A binding site that mixes oily side chains with acids, bases and exposed backbone poses a double problem: the binder must cover the nonpolar surface while finding partners for the polar groups it takes out of water. The site on this DUF6908 domain-containing protein from Bacteroidota is such a mixture, built from helix, strands and loops.

The target sequence is: MANPYNKKRGRSRTRNVNKAMESLNQNAKEIFCKIIDAMNGKQNLKLHAKNCFPLIIEQIGYNIDTEFGKGCLYSFCQYFVQNGDLMQDPEMCFLVVDNRTDKSAAIDDVYVFPYMYQLARLCFYECSIDMCDKIVEVKTAMQIKHKLLAQVWLDELKSLGFLKLL

The starting binder, an antibody Fv, is: VH: QVQLVESGGGVVQPGRSLRLSCAASGFDVEVYSIHWVRQTPDRGLEWVAIIVPAVDKNFYADSVKGRFTISRDNYKNTLYLQMNSLRAEDTAVYFCARVRSILSSPEGVYYWGQGTLVTVSS VL: DIQMTQSPSTLSASVGDRVTITCRASQSVDDYVAWYQQKPGKAPKLLIYKASNLQTGVPSRFSGSGSGTEFTLTISGLQPDDFVTYYCLQPQIPSTFGQGTKVEIK

Backbone model:
């Protein structure tokens, strides 16, 4: 039983656990899906655009129950070198529900929920969706921040030529 | 297009306070890191501070630490530099400057405002 | 803090010359150095990032090299608009600029 928190005066008891989360906008979802579709069933993909650090994509989980259907988990990570060490900068994770019957179906049938951000050079890590085989809790304000970051990052990856490698 | 416009500079006595603004357009201050950089003819360019929204942290040069504070207003898409306990050596043109990319590599700043002059004199 | 020592402070040259400006870091900064050009009354303009990468729209006569603690900006075939001031930056946190180099017409 979740421990909901009543903000009114007096003693707080139980509250419904927040599970509201937001998917990527249309542009970012199109970029994301082009990259994931290029994995072609493999567990990982490495993309290395000129003058950029490489981007590594990995499928890191599946069979997550959501109100939108069964979800898969993906990690997108760029690395840079600092004093000989590879540092995640950034890493983001995505909960993906792909209800398309094939890759030609409308992108509207795909949901992409960014949920984790890591920046190793500043020792920073945030996770906005608590899950196991289902969604347990969503920190909605943090998840919206993750969505905004992912949308800008994906747009910059496209501008830097990462999609042309596909 | 990315634009940054500083304002709020002026003449102020030592020990007083001043607040600078950096109005941004073409990008969200909630997402991109922004620096404050100052310049004098004799000292050249000097880094002052950075806000890193992705990690919700601010960092300051030792010369201003404890006296200067960055804040932001996401609705106005504007940063502020609150400068307290001003000293004569704080006299400079102050720029805000945005990082080249949200991507993680330390590439420096690419987009600059026009600057605003702060003069601290008795 | 990492100090950036830039030299020379002033450099006299003629149109068409090749010039080299150097920055030395007090400790290794890998290849994370940027170079800026600044015209009088204007904000700085990014020329080079990550030691050797030319920013889009910057003429190819500008080039950068170096890693670790020693970095150079080279201008091959100086043009009239190049007689201005140049700065190096190590952009880590805290960031540090070099003292600047003014390139003057001989």
């Amino acid at each position: 039983m979740a421990n909901p928190y009543n903000k009114k005066r007096g003693r707080s008891r139980t509250r419904n656990v927040n599970k509201a989360m937001e998917s990527l906008n249309q542009n970012a979802k199109e970029i994301f899906c082009k990259i994931i579709d290029a994995m072609n069933g493999k567990q990982n993909l490495k993309l290395h655009a000129k003058n950029c650090f490489p981007l590594i994509i990995e499928q890191i989980g599946y069979n997550i129950d959501t109100e939108f259907g069964k979800g898969c988990l993906y990690s997108f990570c760029q690395y840079f070198v600092q004093n000989g060490d590879l540092m995640q900068d950034p890493e983001m994770c995505f909960l993906v529900v792909d209800n398309r019957t094939d890759k030609s179906a409308a992108i509207d049938d795909v949901y992409v929920f960014p949920y984790m951000y890591q920046l190793a050079r500043l020792c920073f890590y945030e996770c906005s969706i608590d899950m196991c085989d289902k969604i347990v809790e969503v920190k909605t304000a943090m998840q919206i921040k993750h969505k905004l970051l992912a949308q800008v990052w994906l747009d910059e990856l496209k501008s830097l030529g990462f999609l042309k490698l596909l | 297009q990315v634009q940054l416009v500083e304002s709020g500079g002026g003449v102020v006595q030592p020990g007083r306070s001043l607040r600078l603004s950096c109005a941004a357009s073409g990008f969200d201050v909630e997402v991109y890191s922004i620096h404050w950089v100052r310049q004098t003819p004799d000292r050249g360019l000097e880094w002052v501070a950075i806000i890193v929204p992705a990690v919700d942290k601010n960092f300051y040069a030792d010369s201003v630490k404890g006296r200067f504070t960055i804040s932001r207003d996401n609705y106005k898409n504007t940063l502020y530099l609150q400068m307290n306990s001003l000293r004569a050596e704080d006299t400079a043109v102050y720029f805000c400057a945005r990082v080249r990319s949200i991507l993680s590599s330390p590439e420096g700043v690419y987009y600059w405002g026009q600057g605003t002059l702060v003069t601290v004199s008795s | 803090d990492i100090q950036m020592t830039q030299s020379p402070s002033t450099l006299s040259a003629s149109v068409g010359d090749r010039v080299t400006i150097t920055c030395r870091a007090s400790q290794s900064v890998d290849d994370y150095v940027a170079w800026y050009q600044q015209k009088p009354g204007k904000a700085p303009k990014l020329l080079i990032y990550k030691a050797s990468n030319l920013q889009t729209g910057v003429p190819s006569r500008f080039s950068g090299s170096g890693s670790g603690t020693e970095f150079t900006l080279t201008i091959s075939g100086l043009q009239p608009d190049d007689f201005v001031t140049y700065y190096c930056l190590q952009p880590q946190i805290p960031s540090t600029f070099g003292q600047g180099t003014k390139v003057e017409i001989k």

Every verdict on binding here comes from a computed assessment of a modelled structure, and nothing is measured. Binder residues are marked heavy or light and numbered sequentially along each chain; residues with no chain label belong to the target. Each candidate is made from, and compared with, the baseline, meaning the best design so far.

Does heavy E30G/A54N/V55T with light N53H make this antibody a weaker binder?

Prediction: Yes, far weaker. In the baseline, heavy Ala54 rests against Tyr117 and Leu149 and makes a backbone hydrogen bond to Lys145, while heavy Val55 sits among Leu119, Leu122 and Phe124. Heavy Glu30 grazes Leu148, and light Asn53 lies against Asn51. The candidate cannot be placed reliably on the target. Polar side chains may suit these oily patches poorly, but the replacements cannot be judged separately. The baseline stays.

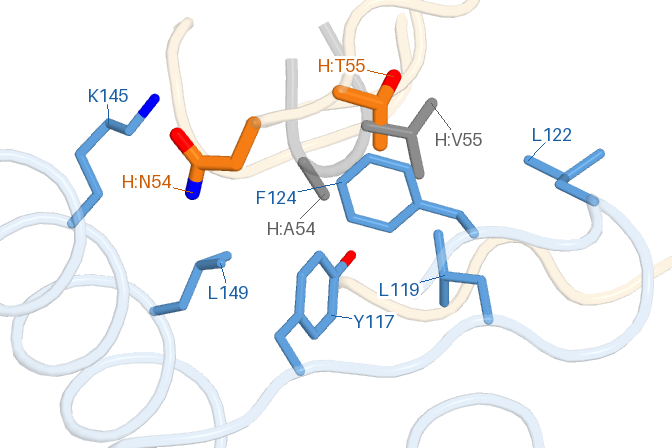
Heavy A54N/V55T is shown near Tyr117, Phe124 and Leu149, with old side chains gray, new ones orange and target residues blue. In every panel, a dashed line is a polar contact in that particular model; a bond that most other predictions lack is treated as absent in the text.

How would you characterise the effect of heavy Y32W/V52I/S104R with light I93G?

Prediction: Strongly unfavourable to binding. Heavy Tyr32 normally touches Val152 and hydrogen-bonds to Glu156. The other positions make only glancing contact: heavy Val52 with Leu122, heavy Ser104 with Asp89 and Pro90, and light Ile93 with Arg121. No dependable pose emerges afterwards, so loss of the tyrosine hydroxyl is just one possible cause. Nothing is kept.

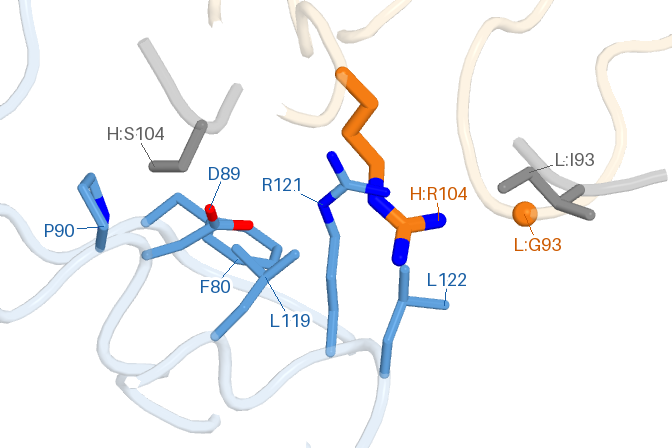
Heavy S104R and light I93G are laid onto the baseline pose near Asp89, Pro90 and Arg121.

Does heavy A54S/V55M/I102R with light I93W raise binding?

Prediction: It doesn't; it lowers it sharply. The candidate alters the nonpolar pair heavy Ala54 and heavy Val55, enlarges light Ile93 beside Arg121, and puts a charge where heavy Ile102 lies against Val152 and Glu156. Arginine could in principle pair with that glutamate, but the model finds no convincing arrangement. The combined bulk may be too much, and the baseline is retained.

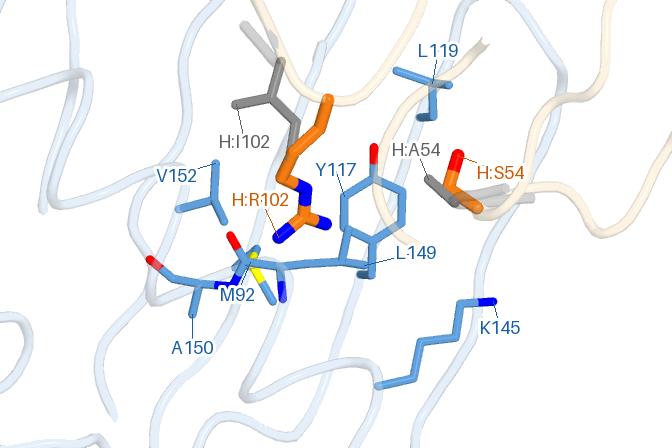
Heavy A54S/I102R is overlaid on the baseline pose beside Tyr117, Leu149 and Val152.

Heavy S104N with light I93S: good idea or bad idea for binding?

Prediction: Bad idea; binding drops steeply. Heavy Ser104 only brushes Asp89 and Pro90, and light Ile93 only brushes Arg121, yet the candidate has no trustworthy pose. Those faint contacts do not explain so large a loss. Both replacements are dropped.

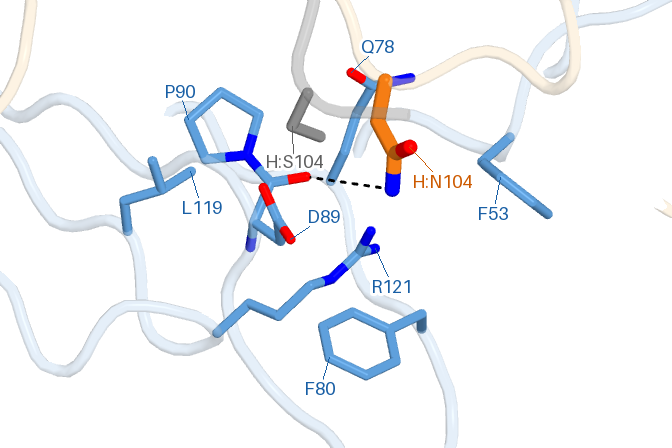
Heavy S104N is shown with Gln78, Asp89, Pro90 and Arg121.

Is heavy S101R/P106Y affinity-enhancing, affinity-reducing or neutral?

Prediction: Strongly affinity-reducing. In the baseline, heavy Ser101 hydrogen-bonds to Glu156 and heavy Pro106 skims Phe80. The candidate docks differently: heavy Arg101 lies against Glu58 and Ile60 and forms salt bridges with Glu58 and Glu91, while heavy Tyr106 finds no lasting partner. The new charge pairs apparently fail to make up for the original fit, and the baseline stands.

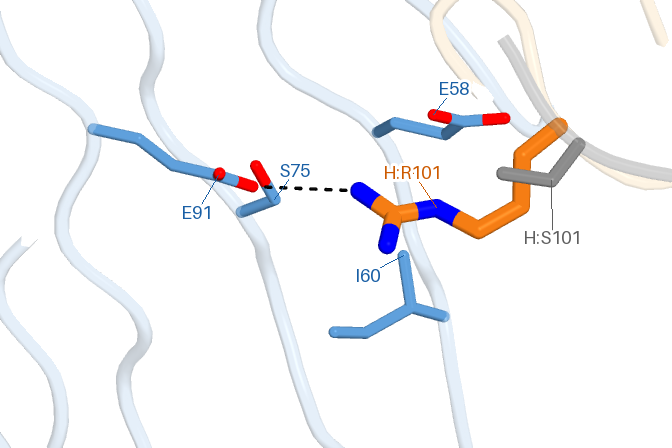
Heavy S101R appears with Glu58, Ile60 and Glu91, with the old binder laid onto the candidate's pose.

How does heavy S105T change affinity for the target?

Prediction: It probably lowers it. Threonine lies against Phe53 just as serine does, but the hydrogen bond from heavy Ser101 to Glu156 disappears. The branched side chain may nudge this version of the CDR-H3 loop, with the cost falling a few residues away. The candidate is set aside.

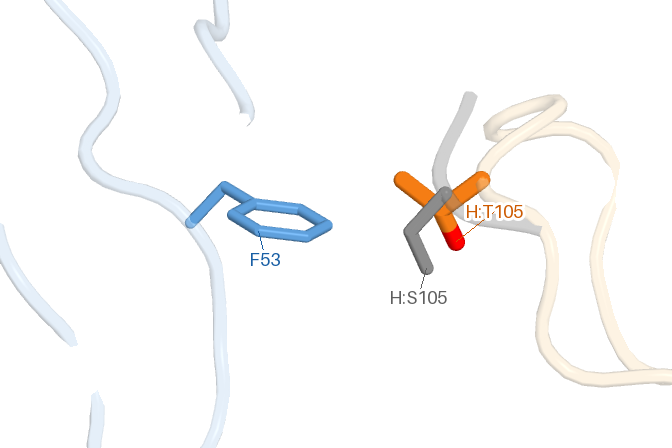
Heavy S105T is shown beside Phe53.

Does heavy V31S/I102L/L103R/S104R make the antibody a weaker binder?

Prediction: Yes, much weaker. Heavy Val31 and heavy Ile102 both cover Val152 in the baseline, and heavy Leu103 meets Trp153. With these replaced, and another arginine at the position near Asp89, the binder has no reliable placement. A plausible reading is that polar and charged groups cover the helix's nonpolar face poorly. The baseline is unchanged.

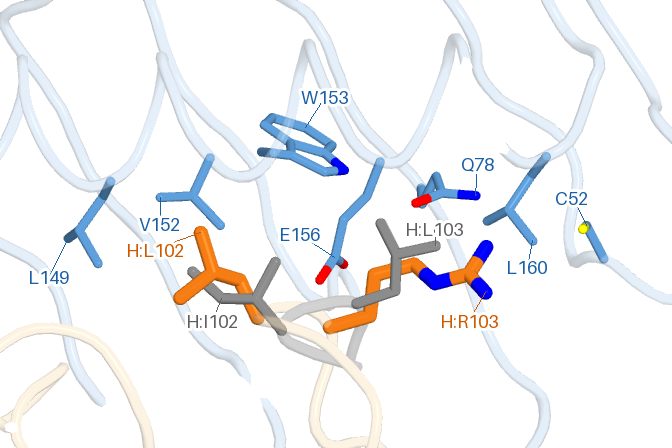
Heavy I102L/L103R is superimposed on the baseline pose near Val152, Trp153 and Glu156.

What is the effect of heavy S104Y on binding?

Prediction: Neutral; binding is about the same. Where serine just reaches Asp89 and Pro90, tyrosine leans on Arg121 and Leu122. Meanwhile heavy Ser105 loses its contact with Phe53, so gain and loss may cancel. The position evidently tolerates a large side chain, but the replacement is not carried forward.

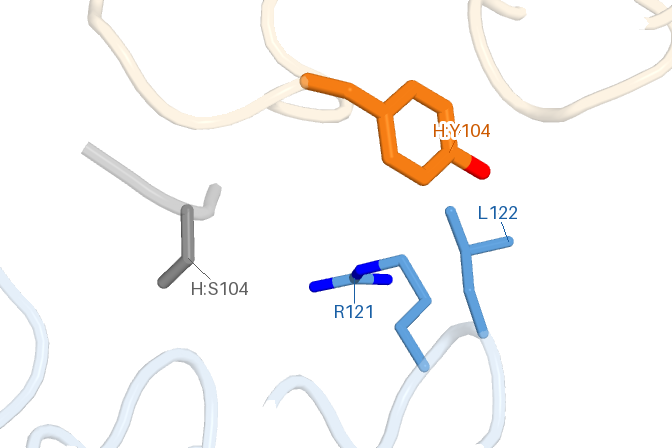
Heavy S104Y appears beside Arg121 and Leu122, with the old binder laid onto the candidate's pose.

Would you say that heavy S101G with light D30G raises binding?

Prediction: It doesn't; binding falls a long way. Heavy Ser101 hydrogen-bonds to Glu156, and light Asp30 to the backbone of Asn83. Glycine removes both side chains and tends to loosen loops. Either effect could explain why the candidate settles into no clear pose, and it is discarded.

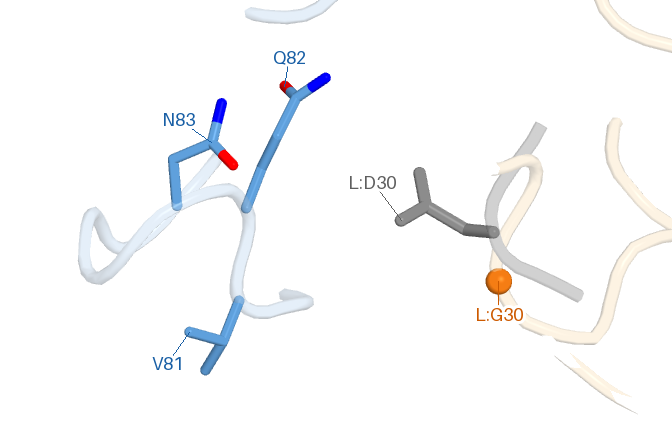
Light D30G is shown next to Val81, Gln82 and Asn83.

Heavy A54I/L103A with light Y32V/N53H: good idea or bad idea?

Prediction: Bad idea; binding drops. Heavy Ile54 keeps the alanine's contacts, and heavy Ala103 still meets Trp153 while adding Pro90. However, light Val32 gives up the tyrosine's packing against Phe53 and Phe80 and its hydrogen bond to the Val81 backbone, and light His53 lets go of Asn51.

Elsewhere, heavy Pro106 moves against Phe53 and Phe80 and light Tyr49 bonds to the Asn51 backbone, while heavy Ile102 leaves Val152 and heavy Ser105 leaves Phe53. The missing aromatic ring is a reasonable suspect, though it is not tested alone. The starting design remains the baseline.

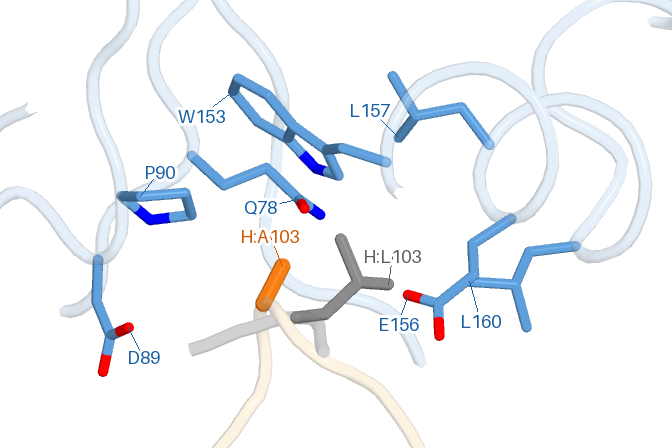
Heavy L103A is shown among Pro90, Trp153 and Glu156.

Would you classify heavy I102A as affinity-enhancing, affinity-reducing or neutral?

Prediction: Affinity-enhancing. Alanine gives up the isoleucine's packing against Val152 and Glu156 but keeps the backbone hydrogen bond to Glu156. Its neighbours gain: heavy Leu103 reaches Met92 and makes a backbone hydrogen bond to Tyr117, and heavy Ser105 bonds to Asp89. Heavy Ser105 also parts from Phe53, and light Tyr32 from Phe80. The smaller side chain seems to let the loop seat itself better. Heavy I102A enters the baseline.

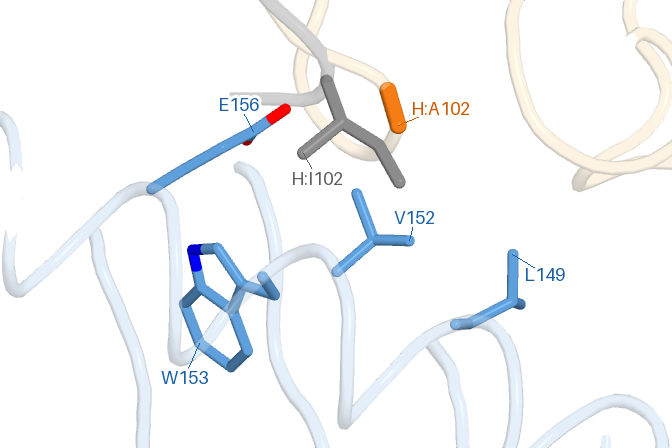
Heavy I102A is shown with Leu149, Val152, Trp153 and Glu156.

How does heavy V52I/S104Q change affinity?

Prediction: It probably raises it. Heavy Ser104 now rests against Asp89; glutamine keeps that contact and adds hydrogen bonds to Gln78 and the Asp89 backbone. Its amide can both donate and accept hydrogen bonds, at a reach that serine lacks. Heavy Ile52 grazes Leu122, where valine has no stable contact. Glutamine looks the likelier contributor, but the two arrive together, and both are carried forward.

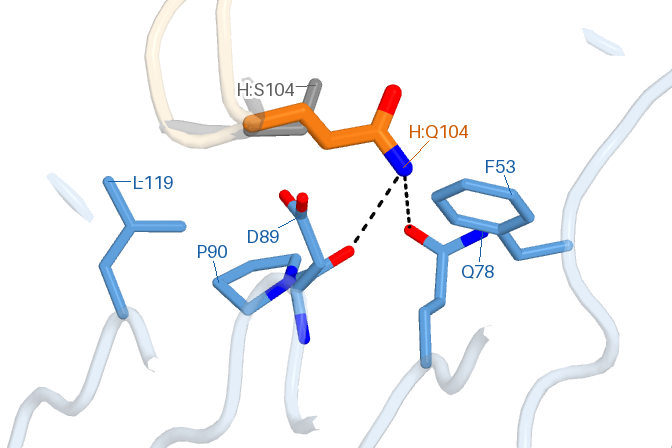
Heavy S104Q is shown near Gln78, Asp89 and Pro90.

Does heavy Q104M make this a weaker binder?

Prediction: Yes, far weaker. Methionine is similar in length to glutamine but has no amide. It loses the bonds to Gln78 and the Asp89 backbone and lies against Leu160 instead. Heavy Ser101 also loses its bond to Glu156, and heavy Leu103 its Met92 contact and Tyr117 bond. New packing of heavy Pro106 on Arg121 and light Tyr32 on Phe80 does not compensate. The amide appears to help position the whole loop, and glutamine stays.

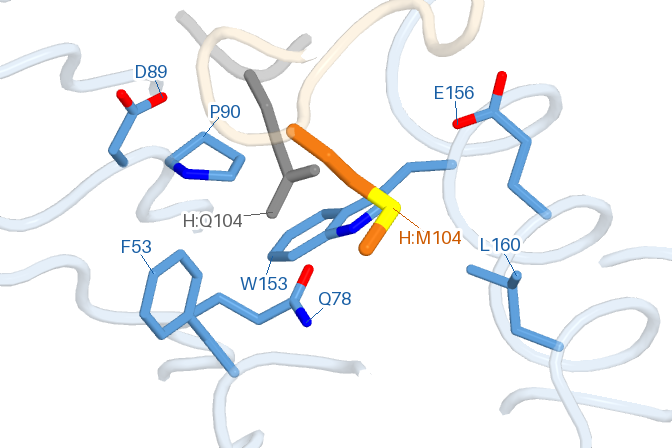
Heavy Q104M is shown with Gln78, Asp89 and Leu160.

How would you characterise the effect of heavy D28T/S101F/S105T with light D30Y?

Prediction: Favourable; binding improves. Heavy Phe101 trades the serine's hydrogen bond to Glu156 for packing against Cys52, Glu156 and Leu160. Heavy Thr105 keeps the serine's bonds to Asp89 and contact with Arg121, and adds Leu122. Heavy Thr28 newly brushes Val152, while light Tyr30 skims Gln82 and Asn83, where aspartate skims only Gln82. Light Tyr32 shifts from Arg121 to Phe80, and heavy Gln104 loses its bond to the Asp89 backbone.

Added nonpolar contact may explain the gain, although no single replacement can claim it. Heavy S105T, unfavourable alone in the starting design, may suit its new surroundings or simply be outweighed. All these replacements are kept.

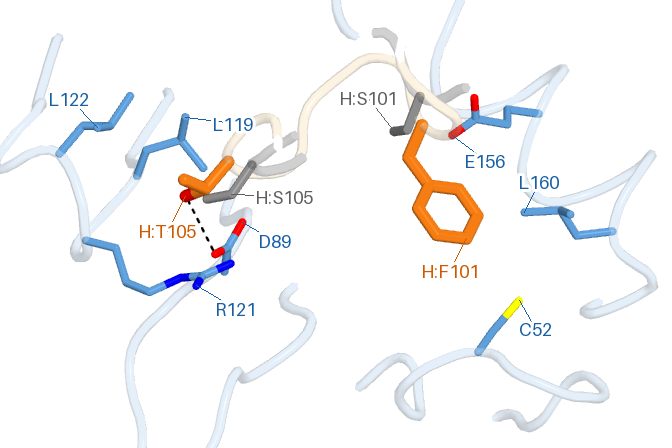
Heavy S101F/S105T is shown with Cys52, Asp89, Leu122, Glu156 and Leu160.

This candidate is the best design overall and is predicted to bind far better than the start. It carries heavy D28T/V52I/S101F/I102A/S104Q/S105T and light D30Y.

Its sequence is: VH: QVQLVESGGGVVQPGRSLRLSCAASGFTVEVYSIHWVRQTPDRGLEWVAIIIPAVDKNFYADSVKGRFTISRDNYKNTLYLQMNSLRAEDTAVYFCARVRFALQTPEGVYYWGQGTLVTVSS VL: DIQMTQSPSTLSASVGDRVTITCRASQSVYDYVAWYQQKPGKAPKLLIYKASNLQTGVPSRFSGSGSGTEFTLTISGLQPDDFVTYYCLQPQIPSTFGQGTKVEIK

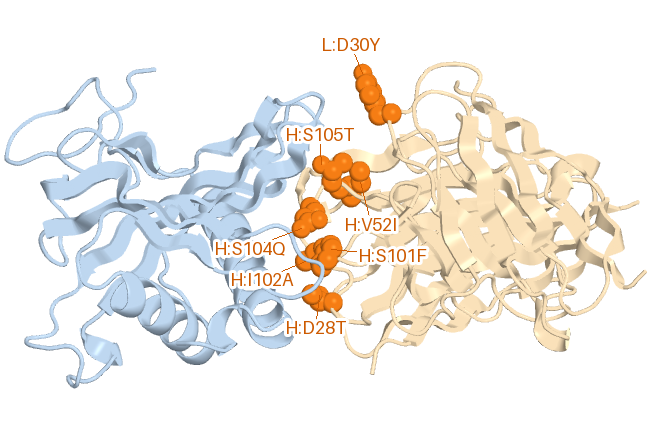
The whole final complex is shown with the target pale blue, the binder pale orange and side chains that differ from the start as orange spheres.

The predictions favour an interface led by CDR-H3, with nonpolar cover and polar partners side by side. Heavy 101 accommodates an aromatic ring against Cys52 and Leu160, and heavy 102 does best small, with its backbone bonded to Glu156. Leucine at heavy 103 fills the space among Pro90, Met92, Tyr117, Leu149 and Trp153. Heavy 104 is best served by an amide long enough to reach Gln78, and heavy 105 by a small hydroxyl-bearing residue beside Asp89.

Around that loop, the favoured design keeps compact nonpolar residues at heavy 31, 54 and 55, tyrosine at heavy 32 for Val152 and Glu156, and tyrosine at light 32 for Phe80. Salt bridges join heavy Asp56 to Lys145 and heavy Glu107 to Arg121.

The clearest thing to avoid is exchanging the heavy 104 amide for methionine. With less certainty, because these changes come in groups, the predictions also disfavour arginine at heavy 101 through 104, polar replacements at heavy 54 and 55, and glycine in place of hydrogen-bonding side chains.